Q: The target is a bacterial methylated-DNA--protein-cysteine methyltransferase.

Target sequence: MLDSNLFYRNVFTLIGNLLLVSDGDSLIEIRFDNEGNITNSDIPILVETEKQLKQYFAGERRTFDIPLKPIGTNFQLSVWNELKIIPYGETISYQQLAERVGDKKKSRAVGNANGKNPIPIIIPCHRVIRKSGDLGGFGGGIKIKRKLLELEQKLSSRIVTDK

Starting minibinder sequence: MSVPRIGLEGFSFEEQIEILKRARAQTQETFRRQRRIHGKLSPETDEFYRRQIRLYTEAIAEVKEDLARQ

The two are predicted to dock like this:
Amino acid sequence: MLDSNLFYRNVFTLIGNLLLVSDGDSLIEIRFDNEGNITNSDIPILVETEKQLKQYFAGERRTFDIPLKPIGTNFQLSVWNELKIIPYGETISYQQLAERVGDKKKSRAVGNANGKNPIPIIIPCHRVIRKSGDLGGFGGGIKIKRKLLELEQKLSSRIVTDK
Amino acid sequence: MSVPRIGLEGFSFEEQIEILKRARAQTQETFRRQRRIHGKLSPETDEFYRRQIRLYTEAIAEVKEDLARQ
Repeated sequence: MLDSNLFYRNVFTLIGNLLLVSDGDSLIEIRFDNEGNITNSDIPILVETEKQLKQYFAGERRTFDIPLKPIGTNFQLSVWNELKIIPYGETISYQQLAERVGDKKKSRAVGNANGKNPIPIIIPCHRVIRKSGDLGGFGGGIKIKRKLLELEQKLSSRIVTDK
Repeated sequence: MSVPRIGLEGFSFEEQIEILKRARAQTQETFRRQRRIHGKLSPETDEFYRRQIRLYTEAIAEVKEDLARQ
């Protein structure tokens, strides 16, 4: 569904198409499906997001510098803020995420909020897995989550020049 | 193995080539449009596009070598 007050850009990556959504000043959403019938917007924030995503997939970027405006409940926002600080190439459990949000008994609620992350990859919900090592869920599907984790694992030992 | 090929291991070599060519084509189109809209890009931004296009081109060549040895 398209909103005439928003700006859209399809970005093709090695994990498929990403649809970027911005209000003009901030990135609001990344979707894994595409709107094939749109004209891509060239507004600066969307072009910069494409650049940073392509650097990430090329192993040249581990952190993102994009103004983000994810929309959600106060609880969802607290979960998504904790996700932002999970380092590249590392994972935590859903229970650990719940502890960081301030209530270790809310692993299921945290998992639900993690799965509803509107800006995946940049807000790294893929870095949360079950304590067993099972990947759990992901808004873009388990195959994409596995690819993102594999990319980060394979590249975490390389020297990155963008620091 | 070239970094742009990470995550493509489940595809045939022909499919990998097609995926990489699509990624390169989009990057080339964005580069062309940004130069048209803004004229001269910063040296850093210009080098980003040139490096990305080079990385895809090298990955495509690598997959083509693998296909030829198949």

A: Every structure and binding outcome here is computed rather than measured.

Q: Tell me whether the binder swap Q26N affects binding to the target.

A: It seems to: predicted binding weakens sharply. In the binder's second helix, Q26 hydrogen-bonds to target K54 and the backbone of target N10 and F12, while resting against V11 and F12. Asparagine has the same amide on a shorter arm and may not reach those partners here, but the candidate has no reliable pose to confirm that. The starting sequence remains the working design.

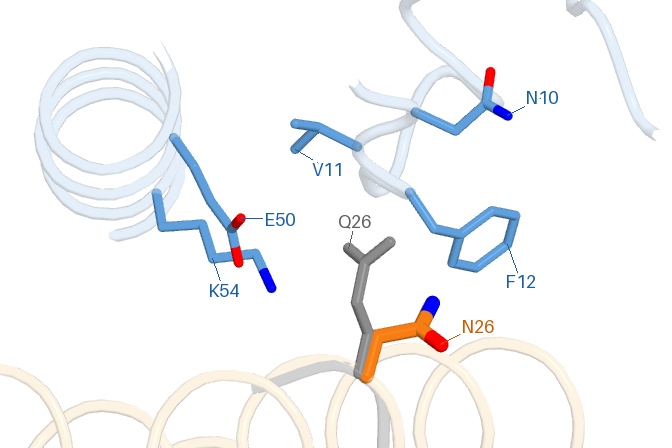
Q26N overlaid on the earlier pose near target N10, V11, F12, E50 and K54, with the old side chain gray, the new one orange and target residues blue. In every panel, a dashed line is a polar contact in that particular model; the description keeps to bonds found in a majority of the models.

Q: With P4F+Y56Q, does the binder become less sticky toward the target?

A: Yes, it is predicted to be far less sticky. Binder P4, in the first helix, only grazes target L14, and binder Y56, in the third, has no consistent target contact. Those contacts don't explain why the candidate lacks a dependable pose, and neither swap can be singled out. Both are dropped.

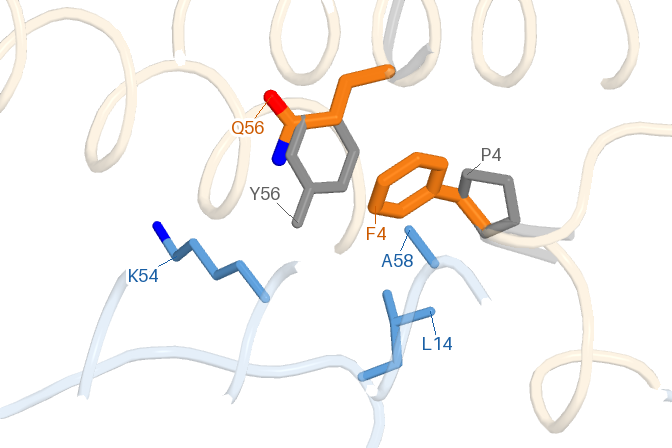
P4F+Y56Q overlaid on the earlier pose, with target L14, K54 and A58.

Q: What happens to binding when the binder carries L55R?

A: Binding is expected to deteriorate badly. L55, in the binder's third helix, lightly touches target A58 and E60. Arginine could in principle pair with that glutamate, but no convincing pose emerges. The spot may suit a nonpolar side chain better, and L55 stays.

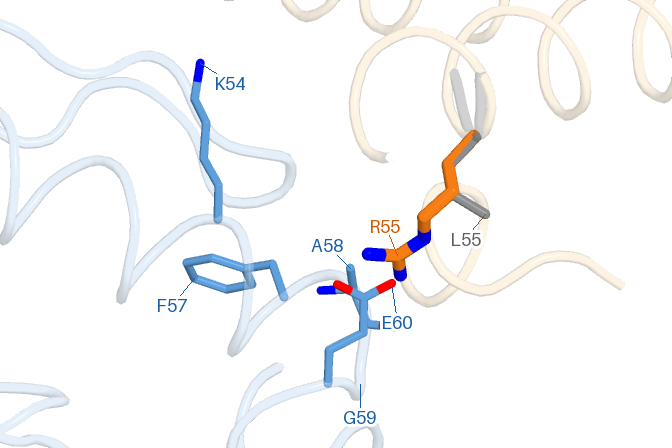
L55R overlaid on the earlier pose, with target K54, F57, A58 and E60.

Q: Does A23M affect how the binder binds?

A: It seems to: modelled binding is much weaker. A23, in the binder's second helix, just brushes target F12 and K54. The longer methionine may be hard to accommodate in this design, though its placement is too uncertain to tell. A23 stays.

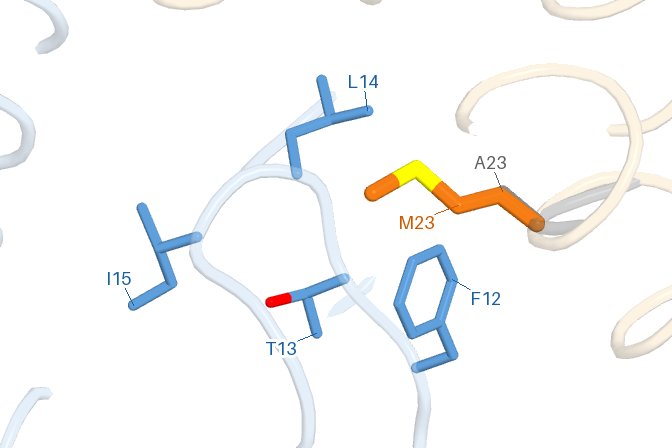
A23M overlaid on the earlier pose, with target F12, T13, L14 and I15.

Q: Is the binder less sticky with G7K+Y49N?

A: Yes, far less in the prediction. Binder G7, in the first helix, skims target K147, and binder Y49, in the third, skims target V47. A lysine might repel K147, and losing the tyrosine might disturb the binder's own packing. With two swaps and no trustworthy pose, the cause stays open, and neither is kept.

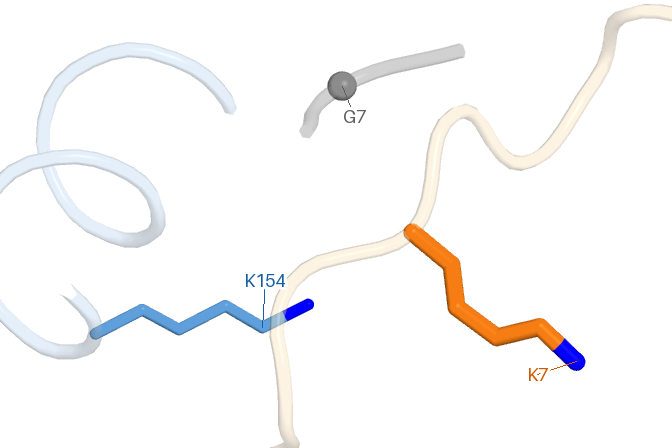
G7K overlaid on the earlier pose, with target K154.

Q: What happens to binding with F48S?

A: Predicted binding falls steeply. From the binder's third helix, F48 lies against target K51, K54 and Q55, whose side chains offer nonpolar stems beneath their polar tips. Serine makes no lasting contact, and the binder shifts position. The ring probably helps seat this helix, and it stays.

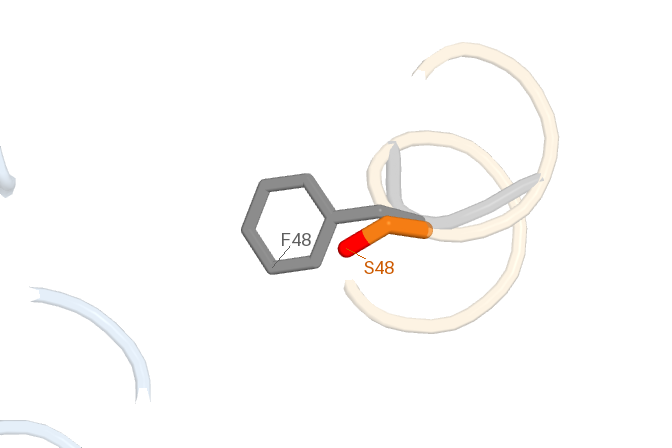
F48S, with the old binder laid onto the new pose.

Q: Tell me whether T45D affects binding.

A: It seems to: computed binding improves. T45, in the binder's third helix, hardly reaches target K51, whereas aspartate forms a salt bridge with it. Turning a marginal contact into a charge pair is the likely benefit. T45D joins the working design.

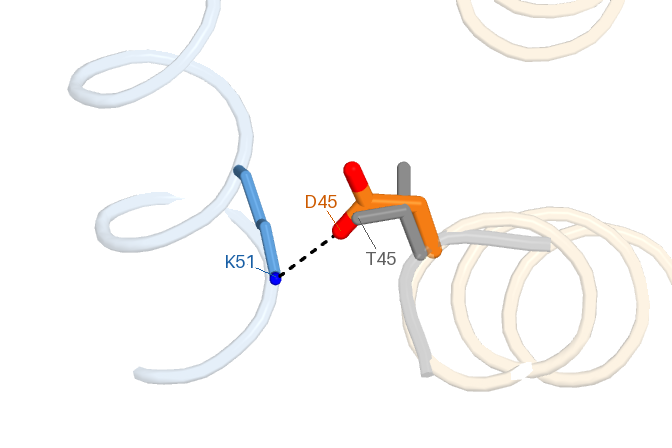
T45D beside target K51.

Q: With I6T+T30R, does the binder become less sticky?

A: Yes, it is expected to be much less sticky. Binder I6, in the first helix, nestles against target L151, K154 and L155. Binder T30, in the second, hydrogen-bonds to target R9 and E50. Threonine offers less nonpolar surface than isoleucine, and arginine could crowd its site or repel R9. No reliable pose results and either swap could be responsible, so both are dropped.

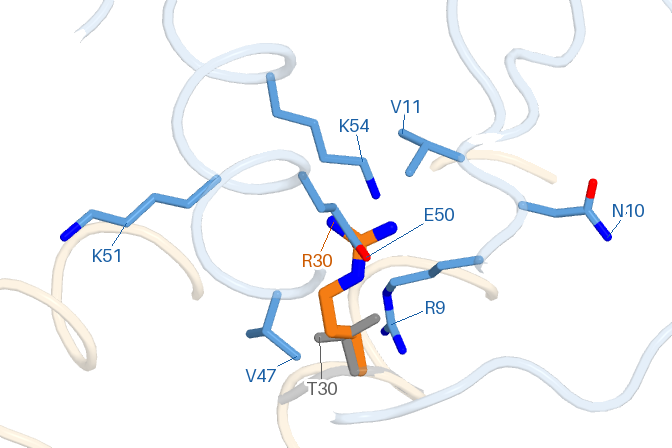
T30R overlaid on the earlier pose, with target residues including R9, V47, E50 and K54.

Q: What happens when the binder carries R51S?

A: Predicted binding stays about level. R51, in the binder's third helix, leans on target E60 and forms a salt bridge with it, and serine gives up both contacts. That pair apparently contributes little, perhaps because water competes for the charges. With no gain, the working design keeps R51.

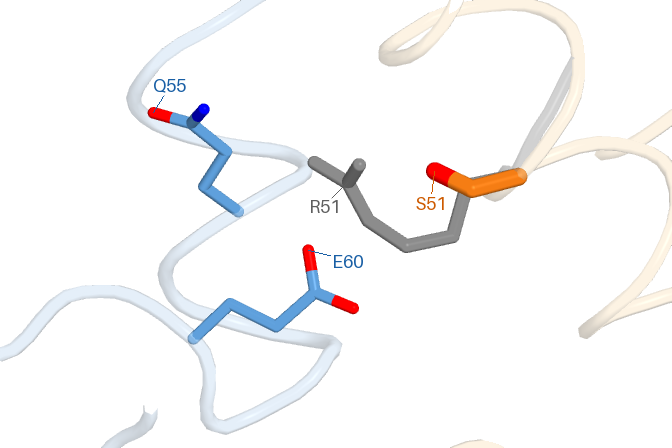
R51S with target Q55 and E60.

Q: Does Y56W affect binding?

A: It seems to: binding weakens in the model. Binder Y56 grazes target L14 in the working design, and the larger tryptophan presses against that leucine. The added contact doesn't explain the loss, which may reflect how the ring fits within the binder. Y56 stays.

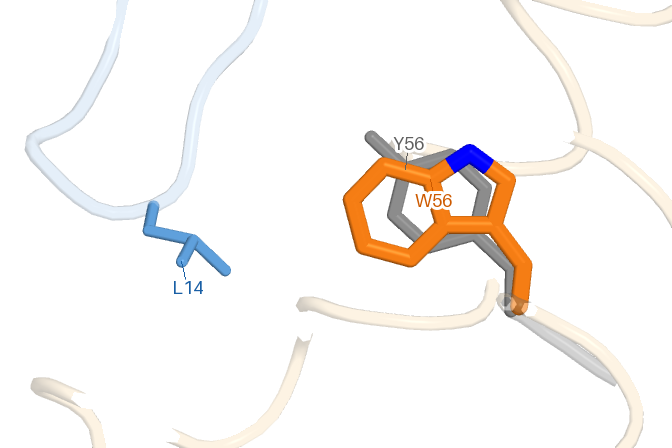
Y56W beside target L14.

Q: Is the binder less sticky with L20V?

A: No, it is predicted to be about equally sticky. L20, in the binder's second helix, has only a glancing contact with target L14, which the shorter valine doesn't maintain. There is probably little to lose here, and the working design is unchanged.

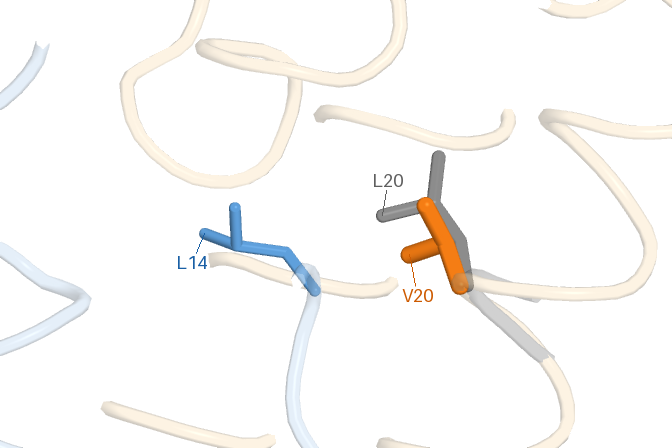
L20V beside target L14.

Q: What happens to binding with I19F?

A: Computed binding holds roughly steady. I19, in the binder's second helix, rests on target F12, and phenylalanine extends that contact to target T13 and L14. Meanwhile, binder D45 comes close to target E48, another negative charge, which may offset the extra packing. I19 stays.

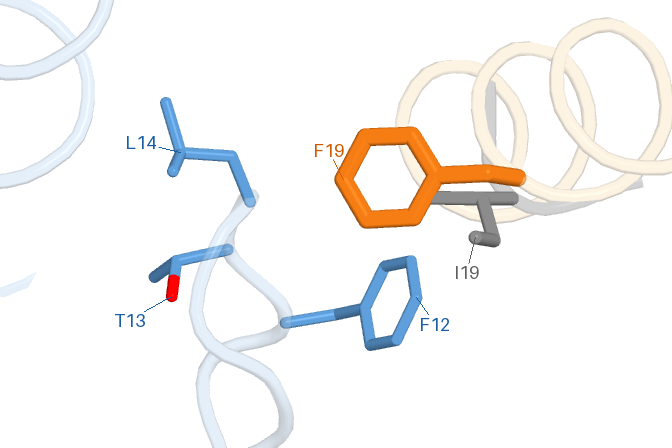
I19F with target F12, T13 and L14.

Q: Tell me whether Q26N affects binding in the current working design.

A: It seems to: this time predicted binding improves. Binder N26 still lies against target V11 and F12 and hydrogen-bonds to K54 and the F12 backbone. The bond to target N10 disappears, as does the packing of binder L8 on target L14 and of binder I19 on target F12, so the contacts don't account for the gain.

T45D is the only difference from the earlier Q26N candidate. Its salt bridge may steady the binder enough for the shorter amide to work. Q26N is carried forward.

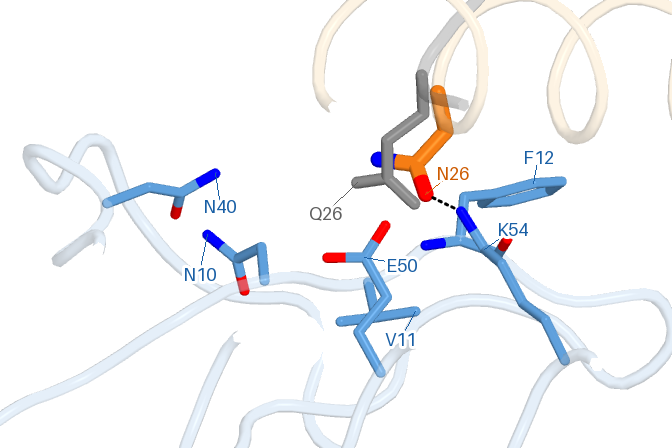
Q26N with target N10, V11, F12, N40, E50 and K54.

Q: With A23M+N26D, does the binder become less sticky?

A: No, about equally sticky in the model. Binder M23 spreads across target F12, T13 and L14, where alanine makes little contact. Binder D26 keeps the bond to the target's F12 backbone and forms a salt bridge with K54, but loses the V11 contact and sits near the negative E50. Gains and costs may cancel. Methionine is tolerated here, though whether because of N26D or the earlier changes is unclear. Neither swap is kept.

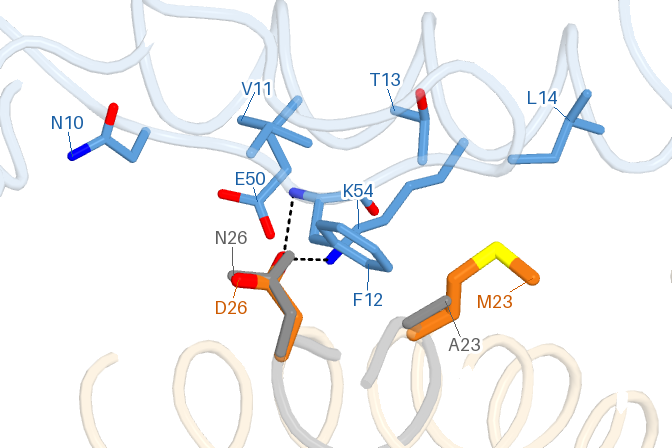
A23M+N26D with target residues including F12, T13, L14, E50 and K54.

Q: What happens when the binder carries D45Y?

A: Binding is predicted to deteriorate severely. Tyrosine removes the charge that pairs binder D45 with target K51 and adds a bulky ring, and the candidate finds no dependable pose. This supports the idea that a small acidic side chain suits the spot. D45 stays.

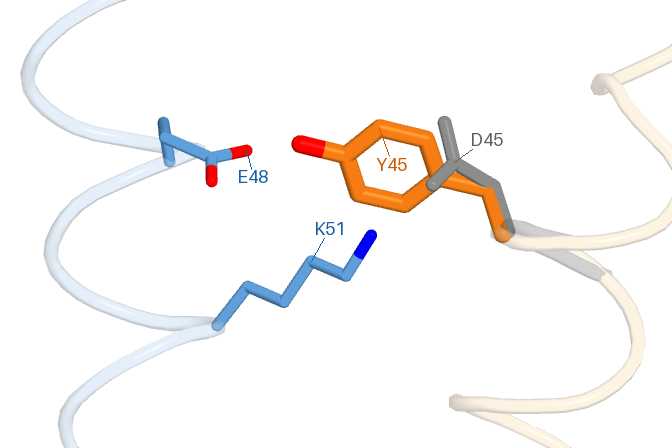
D45Y overlaid on the earlier pose, with target E48 and K51.

Q: Does F11E affect binding?

A: It doesn't appear to: predicted binding is about the same. F11, in a binder loop, brushes target K147, while glutamate forms salt bridges with target K143 and K147. Charge pairs on a loop may be too mobile or exposed to add much. The working design keeps F11.

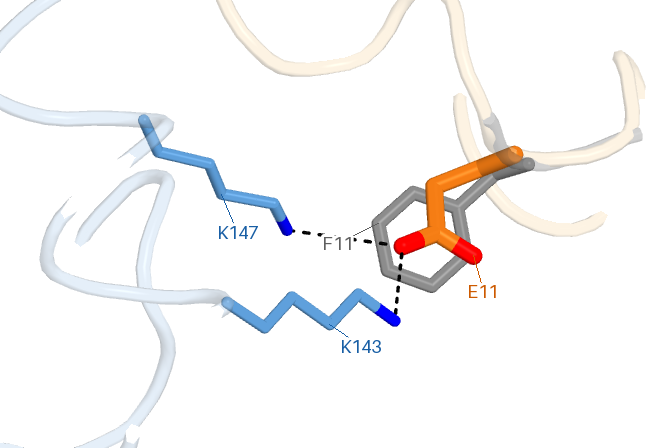
F11E with target K143 and K147.

Q: Is the binder less sticky with G7L+L55F?

A: No, it is predicted to be stickier. Binder G7 only skims target K147 and E150, but leucine settles among target L14, I15, F57, K147 and L151, with a backbone hydrogen bond to K147. Binder F55 lies against target L14 and A58, where the old leucine only grazes A58 and E60.

Elsewhere, binder I19 regains target F12, binder Q52 bonds to the backbone of target K54, binder I6 trades target L155 for E150, and binder E9 loses its salt bridge to target K154. Covering more nonpolar surface probably drives the gain, though neither swap can be credited alone. Both enter the working design.

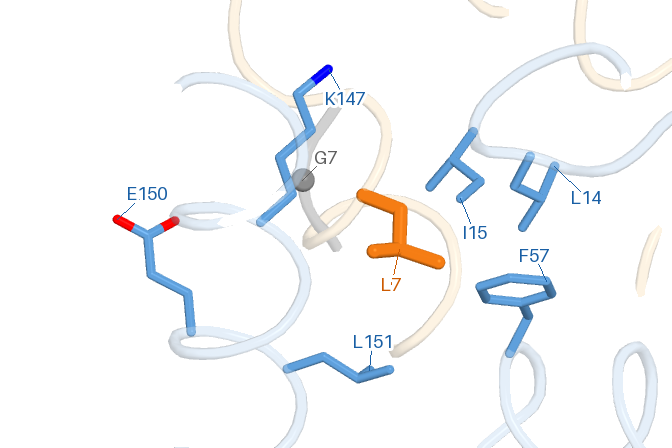
G7L with target L14, I15, F57, K147, E150 and L151.

Q: What happens to binding with A23Y?

A: Modelled binding drops sharply. Binder A23 lightly touches target F12 and L14, whereas tyrosine presses on both, plus target T13 and K54. However, binder N26 and Q52 lose their hydrogen bonds to the target backbone at F12 and K54, respectively. The rigid ring may wedge those partners apart, so A23 stays.

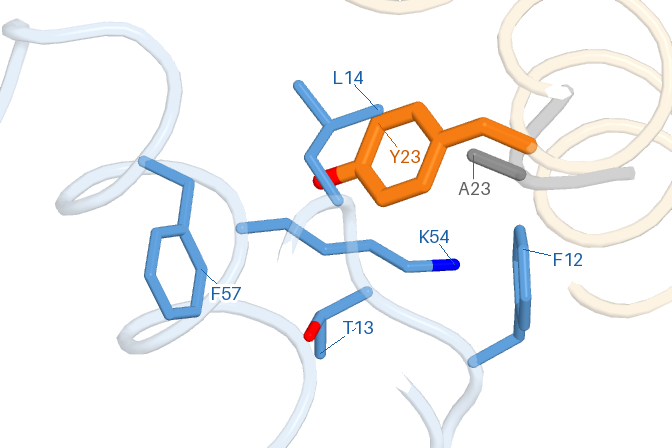
A23Y with target F12, T13, L14, K54 and F57.

Q: Which design comes out best overall?

A: The one carrying G7L+Q26N+T45D+L55F. It is predicted to bind far better than the start, and its interface is modelled with confidence.

Its sequence: MSVPRILLEGFSFEEQIEILKRARANTQETFRRQRRIHGKLSPEDDEFYRRQIRFYTEAIAEVKEDLARQ

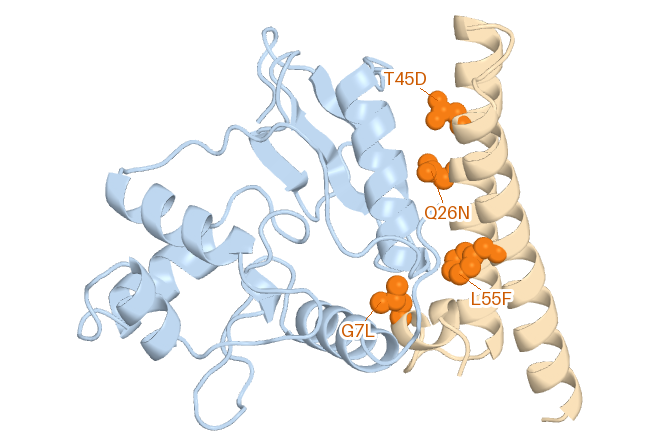
The whole final complex, with the target pale blue, the binder pale orange and the side chains that differ from the start as orange spheres.

Q: What does this target want from a binder?

A: The predictions favor nonpolar cover for the target patch around L14, I15, F57, A58 and L151. Binder L7 and F55 supply it together, alongside binder V3 and I6. They also favor a ring at binder position 48, lying across target K51, K54 and Q55, and an aspartate at binder position 45 to pair with target K51.

Along the target strand from R9 to F12, the modelled interface uses compact hydrogen-bonding side chains: binder T30 for target R9 and E50, and binder N26 for target K54 and the F12 backbone. That asparagine is favored only once binder D45 is present, so a swap's value can depend on the rest of the design.

The predictions argue against serine at binder position 48, arginine at 55, tyrosine at 45 and tryptophan at 56. Binder position 23 is safest small, since methionine is at best neutral and tyrosine is very costly. Salt bridges from binder positions 11 and 51 make little computed difference, as does a larger side chain at 19. Added packing looks most useful where it covers the nonpolar patch and leaves the hydrogen bonds to the target's backbone intact.